# Swapping residues in an antibody against a hemerythrin-like protein

The target is a hemerythrin-like domain-containing protein from Rhizobiaceae.

Target sequence: MDHLALIEEHLAAAERHVADGERHVAHQREIVAKLEGNGSDTATARQLLSTFEEALAWHIADRDRLIREKLDAIR

Starting antibody Fv, numbered sequentially along each chain: VH: EVKLEESGGGLVQPGGSLKLSCAASGFTLSDYDMSWVRQTPDKRLELVAATDAGGNLKYYPDSVKGRFTISRDRAKNTLYLQMSSLKSEDTAMYYCTRARPKPHMAFEYWGQGTLVTVSA VL: DIVMTQSQKFMSTSVGDRVTVTCKASQNVYKRLAWYQQKPGQSPKGLIYSAFIRFSGVPDRFIGSGSGTDFTLTISNVQSGDLAEYFCQQNDMMPFTFGAGTKLELK

A model of the two together, with the target as the first chain:
């Protein structure tokens, strides 16, 4: 497999993970809001939200690095 | 030559705290993604903390989130793992790792490890 | 979390043999798969990244293969220095997770 093709495969994975991560964060925010609205304890739900937000940030950084590497490989 | 040297492990009681250090030489630590990986007595490996090159991103699995903090000191070229509220399941050999430069993020360099034992 | 399964905990071999270590991911990890070697009393060392690319200094008798969920590490012409424990690891999604290891021993 040539170098550019491998970069493009990794980029496709990263783009999918960003999209999935955005959906997971949005859904978990709704869960936290629902628990707040009914006066329930939110500690566990907020910890999971923080984990999803951290993972999403890593996937965004991964995508951005792969875009950069793709551009460098085309030169 | 790239070198990672961990220190600061030891015996600690449950609920205690410990700060691990990883002295880096042969490269500038803030140019690389860095992680702490532990190996429990049954030989299982687990990522417990990661930080990106810029220090802007952190990741902790739920097993240690809120208890462990990864940080670095640029002047000393040293990575840290602050551990608190330690539990018996935190007993492990703790390795400092440097990831490959992008995009193939695998743990390229590993230190010798420092042993943490959490026992009453 | 993505579960990485190495179904064989131990494998017996002889010097000069060809052995294949397997690793299965619980979901698609593309080619974001690494292999590590750990000799007794030592820290892990990188062997393979991106499923098939050897780290610098790794002999060409170590061959990584696979994509998606099924991965192999093949060691041809086994040397005595290859008797170690081998771990796979996915680096597709945080947290990056490891297989439980496969220990390669002499018959």
């Amino acid at each position: 497999m040539d170098h550019l093709a491998l970069i493009e495969e990794h980029l496709a994975a990263a783009e999918r993970h960003v999209a999935d991560g955005e959906r997971h964060v949005a859904h978990q925010r709704e869960i936290v809001a629902k628990l707040e609205g009914n006066g329930s304890d939110t500690a566990t739900a907020r910890q999971l939200l923080s984990t999803f937000e951290e993972a999403l940030a890593w996937h965004i950084a991964d995508r951005d690095r792969l875009i950069r590497e793709k551009l460098d490989a085309i030169r | 030559e790239v070198k990672l040297e961990e220190s600061g492990g030891g015996l600690v009681q449950p609920g205690g705290s410990l700060k691990l250090s990883c002295a880096a030489s042969g490269f500038t630590l803030s140019d690389y993604d860095m992680s702490w990986v532990r190996q429990t007595p049954d030989k299982r490996l687990e990522l417990v903390a990661a930080t990106d090159a810029g220090g802007n991103l952190k990741y902790y699995p739920d097993s240690v989130k809120g208890r462990f903090t990864i940080s670095r000191d640029r002047a000393k070229n040293t990575l840290y793992l602050q551990m608190s509220s330690l539990k018996s399941e935190d007993t492990a050999m703790y390795y400092c790792t440097r990831a490959r430069p992008k995009p193939h993020m695998a743990f390229e360099y590993w230190g010798q490890g420092t042993l943490v034992t959490v026992s009453a | 979390d993505i579960v990485m399964t190495q179904s064989q905990k131990f494998m017996s071999t002889s010097v000069g043999d060809r052995v294949t270590v397997t690793c299965k991911a619980s979901q698609n990890v593309y080619k974001r798969l690494a292999w590590y070697q750990q000799k007794p009393g030592q820290s892990p060392k990188g062997l393979i990244y991106s499923a098939f690319i050897r780290f610098s200094g790794v002999p060409d008798r170590f061959i990584g293969s696979g994509s998606g969920t099924d991965f192999t590490l093949t060691i041809s012409n086994v040397q005595s220095g290859d008797l170690a424990e081998y771990f796979c690891q996915q680096n597709d999604m945080m947290p990056f997770t490891f297989g439980a290891g496969t220990k390669l021993e002499l018959k």

All structures and binding outcomes here are computed predictions, not measurements.

## Round 1

The first swaps are heavy K58E and light M93H. K58, in CDR-H2, grazes target E54 and W58, while M93, in CDR-L3, rests against target H17 and H59.

The pair is predicted to be strongly deleterious and is discarded. Light H93 hydrogen-bonds to target H59 but leaves H17, and heavy Y59 loses target T51, E54 and A55. Placing a negative charge near target E54 may contribute.

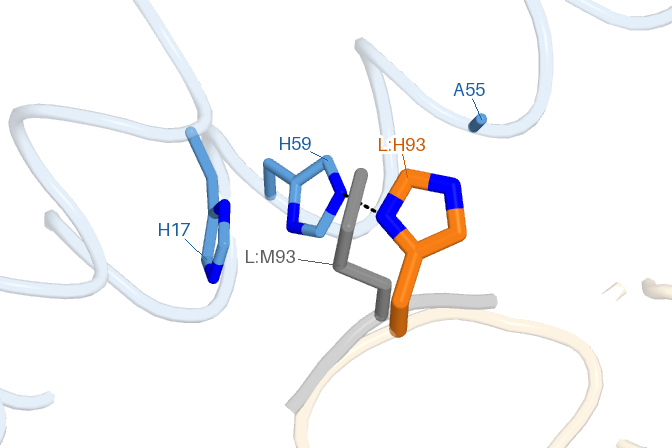
Light M93H near target H17, A55 and H59, with the old side chain gray, the new one orange and target residues blue. The close-ups each come from a single predicted structure, whose polar contacts are dashed; the text goes by what most predictions agree on, which may be fewer bonds.

## Round 2

Light Y30R + F52Y alters two aromatics. Y30, in CDR-L1, touches target A13 and hydrogen-bonds to R16; F52, in CDR-L2, contacts target L6.

The variant falls far behind in the prediction and is dropped. No reliable pose emerges, though repulsion between the new arginine and target R16 is plausible.

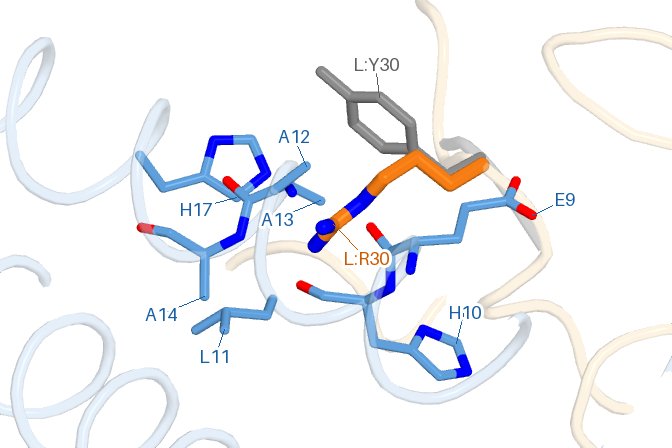
Light Y30R, overlaid on the earlier pose, near target E9, H10, A13 and H17.

## Round 3

Heavy H104N joins light K31F + R32Y. H104, in CDR-H3, touches target L6 and hydrogen-bonds to H10. In CDR-L1, K31 touches target M1, while R32 hydrogen-bonds to target H10 and forms a salt bridge with D62.

This is a much poorer predicted binder, so the baseline stands. Its placement is uncertain, but removing both hydrogen-bond partners of target H10 could be costly.

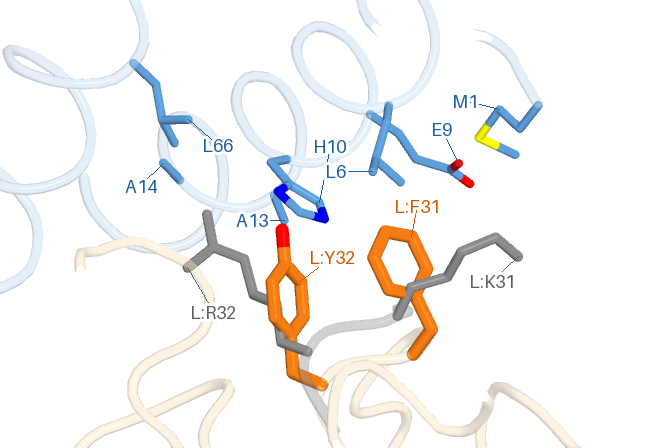
Light K31F + R32Y near target M1, L6, E9 and H10.

## Round 4

Heavy D33W and light D92L replace two aspartates. D33, in CDR-H1, touches target W58 and pairs with R65; D92, in CDR-L3, hydrogen-bonds to target H17.

The swaps are predicted to destabilize the complex severely and are rejected. There is no dependable pose, but neither hydrophobic replacement can reproduce a carboxylate's interactions.

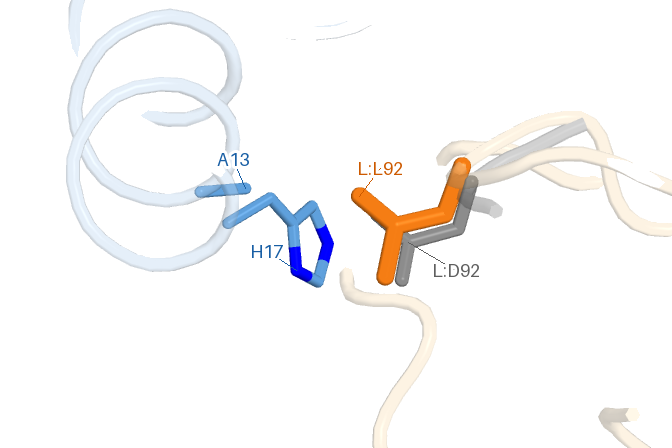
Light D92L, overlaid on the earlier pose, beside target A13 and H17.

## Round 5

Next come heavy R100N and light K31H. R100, in CDR-H3, makes no lasting target contact, and K31 touches target M1.

The variant comes out ahead in the prediction and becomes the baseline. Light H31 keeps target M1, reaches L6 and hydrogen-bonds to E9, while heavy N100 stays off the target. A ring offering both packing and hydrogen bonding probably helps, although neither swap is tested alone.

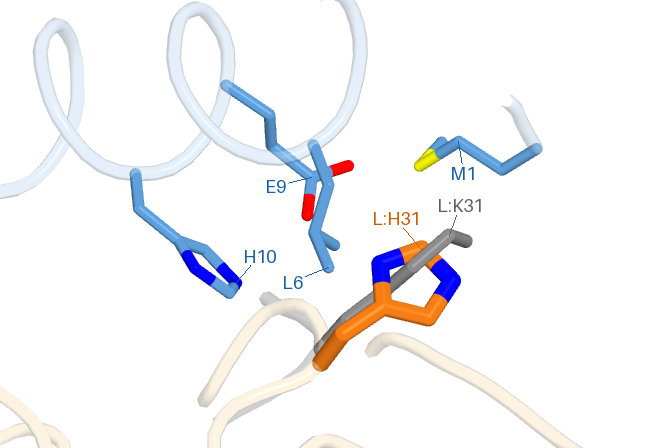
Light K31H among target M1, L6, E9 and H10.

## Round 6

Light Y30G + R32I changes CDR-L1. Y30 lies across target E9, A13 and R16, hydrogen-bonding to the last; R32 touches target H10 and pairs with D62.

Predicted binding diminishes, and the baseline stays. Light G30 only skims target E9, and I32 retains H10 without the salt bridge. Lost surface and lost charge pairing could both matter.

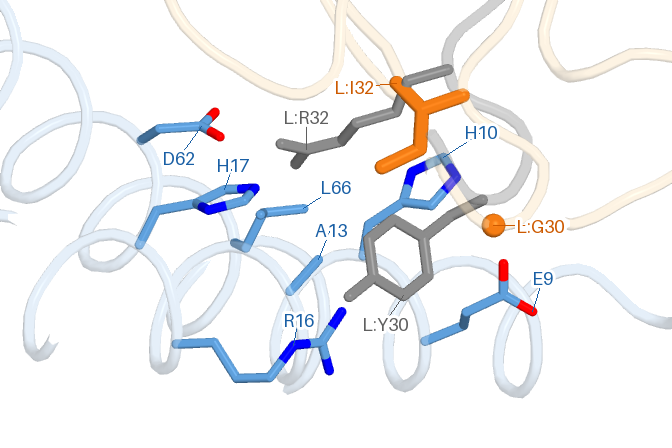
Light Y30G + R32I near target H10, A13, R16 and D62.

## Round 7

In light S50T + D92S, the CDR-L2 serine initially brushes target L6, and D92 hydrogen-bonds to target H17.

The combination is predicted to be deleterious and is set aside. Light T50 settles against target L6, while S92 bonds to target H17 through the backbone. That may be a poor substitute for the carboxylate.

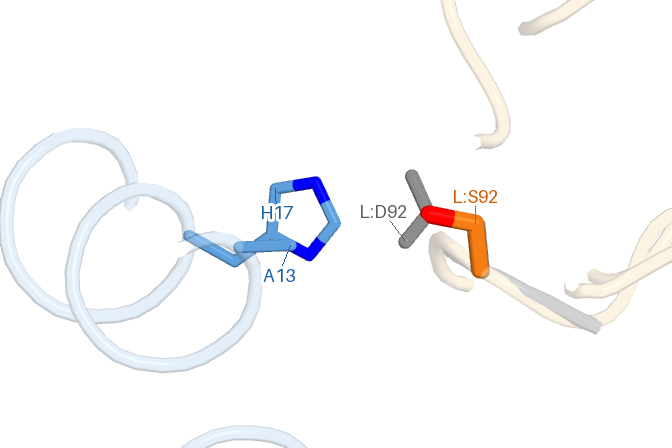
Light D92S beside target A13 and H17.

## Round 8

Heavy D52K accompanies light R32Y + D92E. D52, in CDR-H2, touches target W58; R32 engages target H10 and D62, and D92 engages target H17.

The result is a far poorer predicted binder and is discarded. Without a trustworthy pose the cause is unclear, although tyrosine cannot supply the salt bridge to target D62.

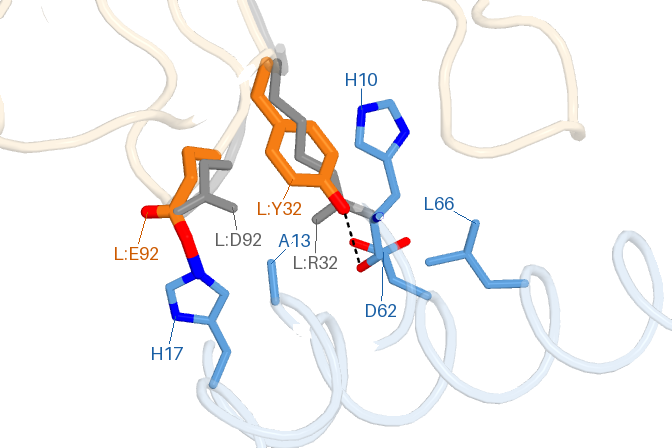
Light R32Y + D92E near target H10, H17 and D62.

## Round 9

Heavy D33E + P103E is combined with light R32S. D33 contacts target W58 and R65, P103 in CDR-H3 grazes target R65, and R32 contacts target H10 and D62.

The design comes out behind in the prediction, leaving the baseline unchanged. Heavy E33 keeps only target W58, while heavy E103 and light S32 just brush target H10. Losing two salt bridges is the likely cost.

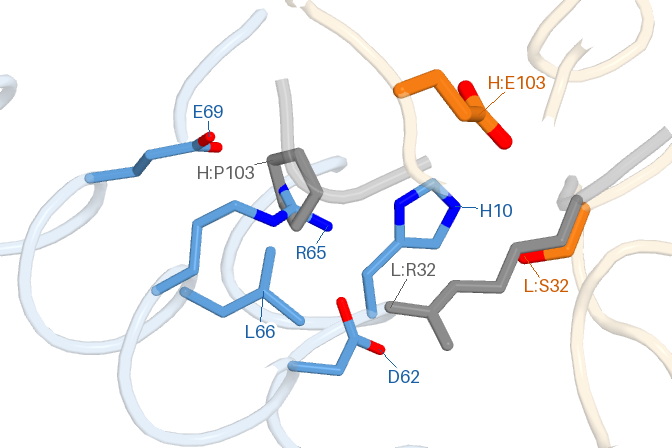
Light R32S and heavy P103E near target H10, D62, R65 and E69.

## Round 10

Light F52W + D92E enlarges two side chains. F52 rests on target L6, and D92 hydrogen-bonds to target H17.

The pair is predicted to diminish binding sharply and is dropped. Light E92 preserves its bond, but W52 leaves target L6 and only skims M1. Heavy K65 also loses a hydrogen bond to target S50. The extra bulk may shift the fit.

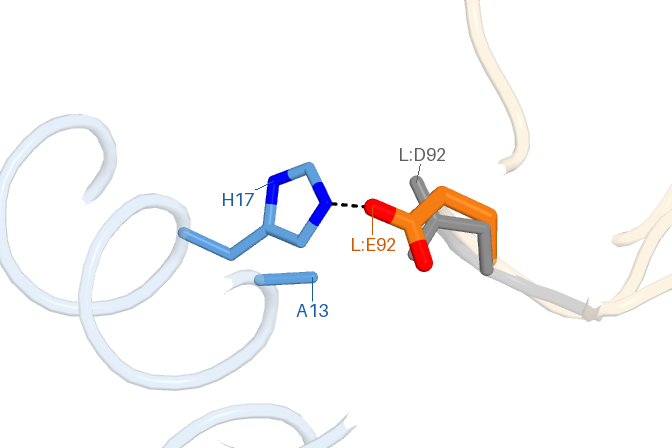
Light D92E beside target A13 and H17.

## Round 11

Here heavy K58M is paired with light Y30W. K58 grazes target E54 and W58; Y30 covers target E9, A13 and R16.

The swaps are predicted to be neutral, and the baseline is retained. Heavy M58 remains peripheral. Light W30 covers the same residues without tyrosine's hydrogen bond to target R16, suggesting that aromatic surface matters more than the hydroxyl.

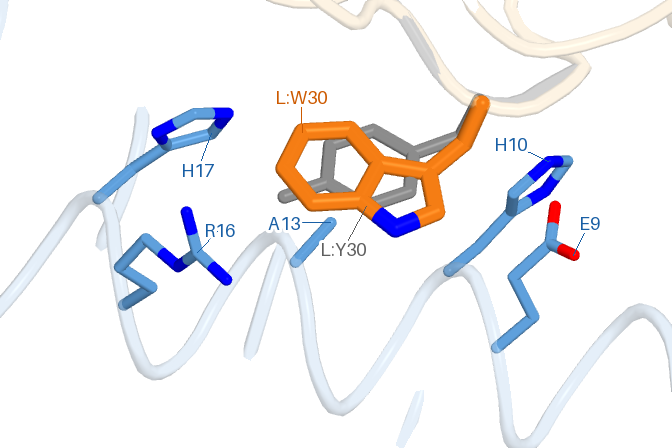
Light Y30W near target E9, A13 and R16.

## Round 12

The swaps are light R32Y + M94I. R32 engages target H10 and D62, while M94, in CDR-L3, leans on target W58.

This variant is a poorer predicted binder and is not kept. Light I94 adds target A55, and Y32 still touches target H10. The extra packing apparently fails to repay the missing salt bridge to target D62.

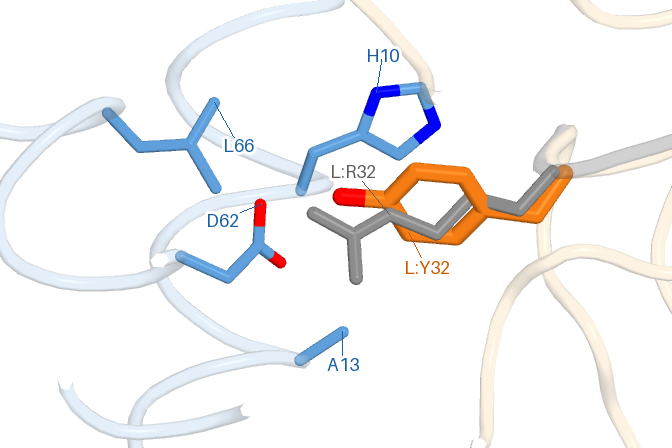
Light R32Y near target H10, A13, D62 and L66.

## Round 13

Heavy P103L is combined with light F55L + N91S. P103 grazes target R65; F55 in CDR-L2 and N91 in CDR-L3 make no persistent target contact.

The trio is predicted to stabilize the complex and becomes the baseline. No new residue steadily touches the target, but heavy H104 gains a hydrogen bond to target E69 as heavy M105 leaves target W58. Replacing proline may let CDR-H3 resettle, though the contacts cannot identify the responsible swap.

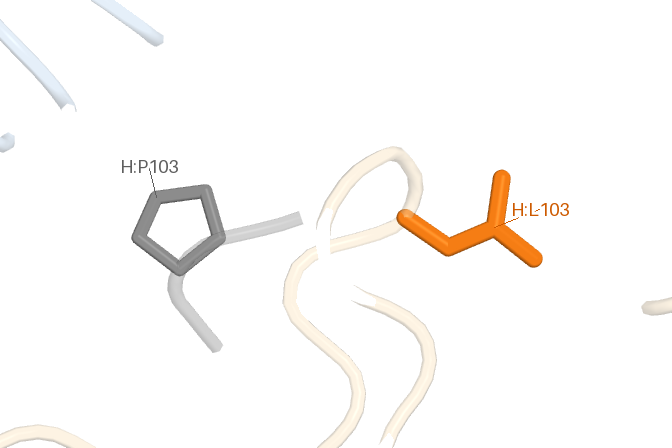
Heavy P103L, with the old binder overlaid on the new pose and no target residue near enough to draw.

## Round 14

Heavy D52L joins light F52S + M93S. D52 touches target W58, F52 now only brushes target M1, and M93 lies against target H17 and H59.

Together they are predicted to be deleterious, so the baseline holds. Heavy L52 adds target A61, but heavy Y59 loses target W58. Light S52 has no steady contact and S93 scarcely reaches its partners, so reduced packing is a likely cause.

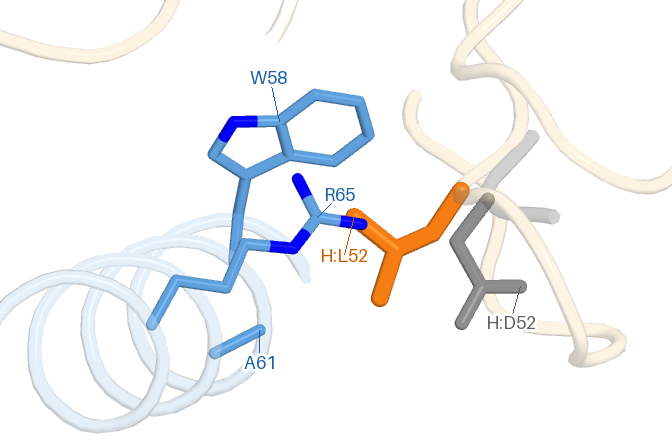
Heavy D52L near target W58, A61 and R65.

## Round 15

This round combines heavy D33G and light R32K. D33 touches target W58, and R32 contacts target H10 and D62.

The design lands far behind in the prediction and is rejected. Heavy G33 loses its contact, and heavy H104 moves from target L66 and E69 to H10. Light K32 keeps target H10 but misses D62, suggesting that positive charge alone cannot replace arginine's reach and geometry.

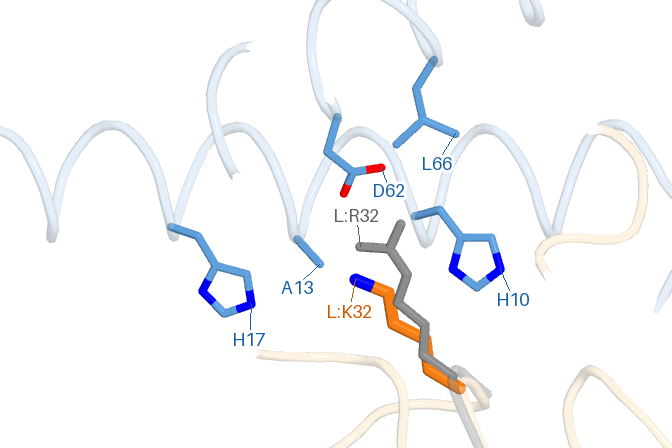
Light R32K near target H10, D62 and L66.

## Round 16

Heavy L57F + K58T changes neighbors in CDR-H2. L57 touches target A57 and W58, and K58 now makes a backbone hydrogen bond to target W58.

The pair is predicted to boost binding and is kept. Heavy T58 preserves the backbone bond, while F57 extends to target A61. Heavy H104 also gains target R65, and light R32 bonds to the backbone of target H10. The broader ring plausibly covers this hydrophobic patch better, though the two swaps are not separated.

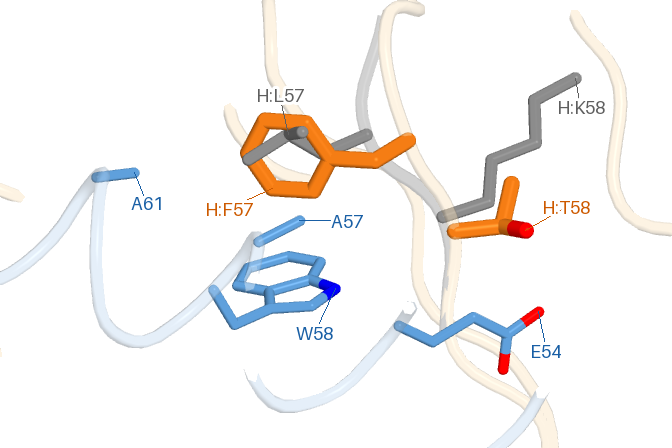
Heavy L57F + K58T near target E54, A57, W58 and A61.

## The final design

The best design carries heavy L57F + K58T + R100N + P103L and light K31H + F55L + N91S. It is a far better predicted binder than the start, with a confidently modelled interface.

Final sequence: VH: EVKLEESGGGLVQPGGSLKLSCAASGFTLSDYDMSWVRQTPDKRLELVAATDAGGNFTYYPDSVKGRFTISRDRAKNTLYLQMSSLKSEDTAMYYCTRANPKLHMAFEYWGQGTLVTVSA VL: DIVMTQSQKFMSTSVGDRVTVTCKASQNVYHRLAWYQQKPGQSPKGLIYSAFIRLSGVPDRFIGSGSGTDFTLTISNVQSGDLAEYFCQQSDMMPFTFGAGTKLELK

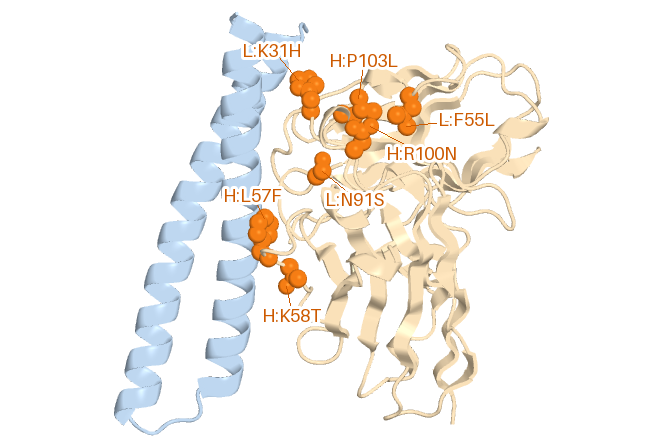
The final complex, with the target pale blue, the binder pale orange and changed side chains as orange spheres.

## What this target wants

The predictions favor hydrophobic cover around target W58, supplied by heavy A50, F57 and Y59 and light M94. Nearby, heavy framework residues Y60, D62 and K65 provide polar contacts to target T51 and E54.

Along the target's first helix, they favor an aromatic at light 30, histidine at light 31 beside target E9, phenylalanine at light 52 against target L6, and methionine at light 93 against target H17 and H59. Heavy H104 supplies a hydrogen bond to target E69.

Three charged side chains appear worth preserving exactly: light R32 for target H10 and D62, light D92 for target H17, and heavy D33 for target W58 and R65. Every variant replacing one falls behind in the prediction, even with a like-charged substitute, although each also carries other swaps. The predictions thus argue against trading these interactions for extra packing, and more tentatively against shrinking light 30 or 93 or placing an acid at heavy 58.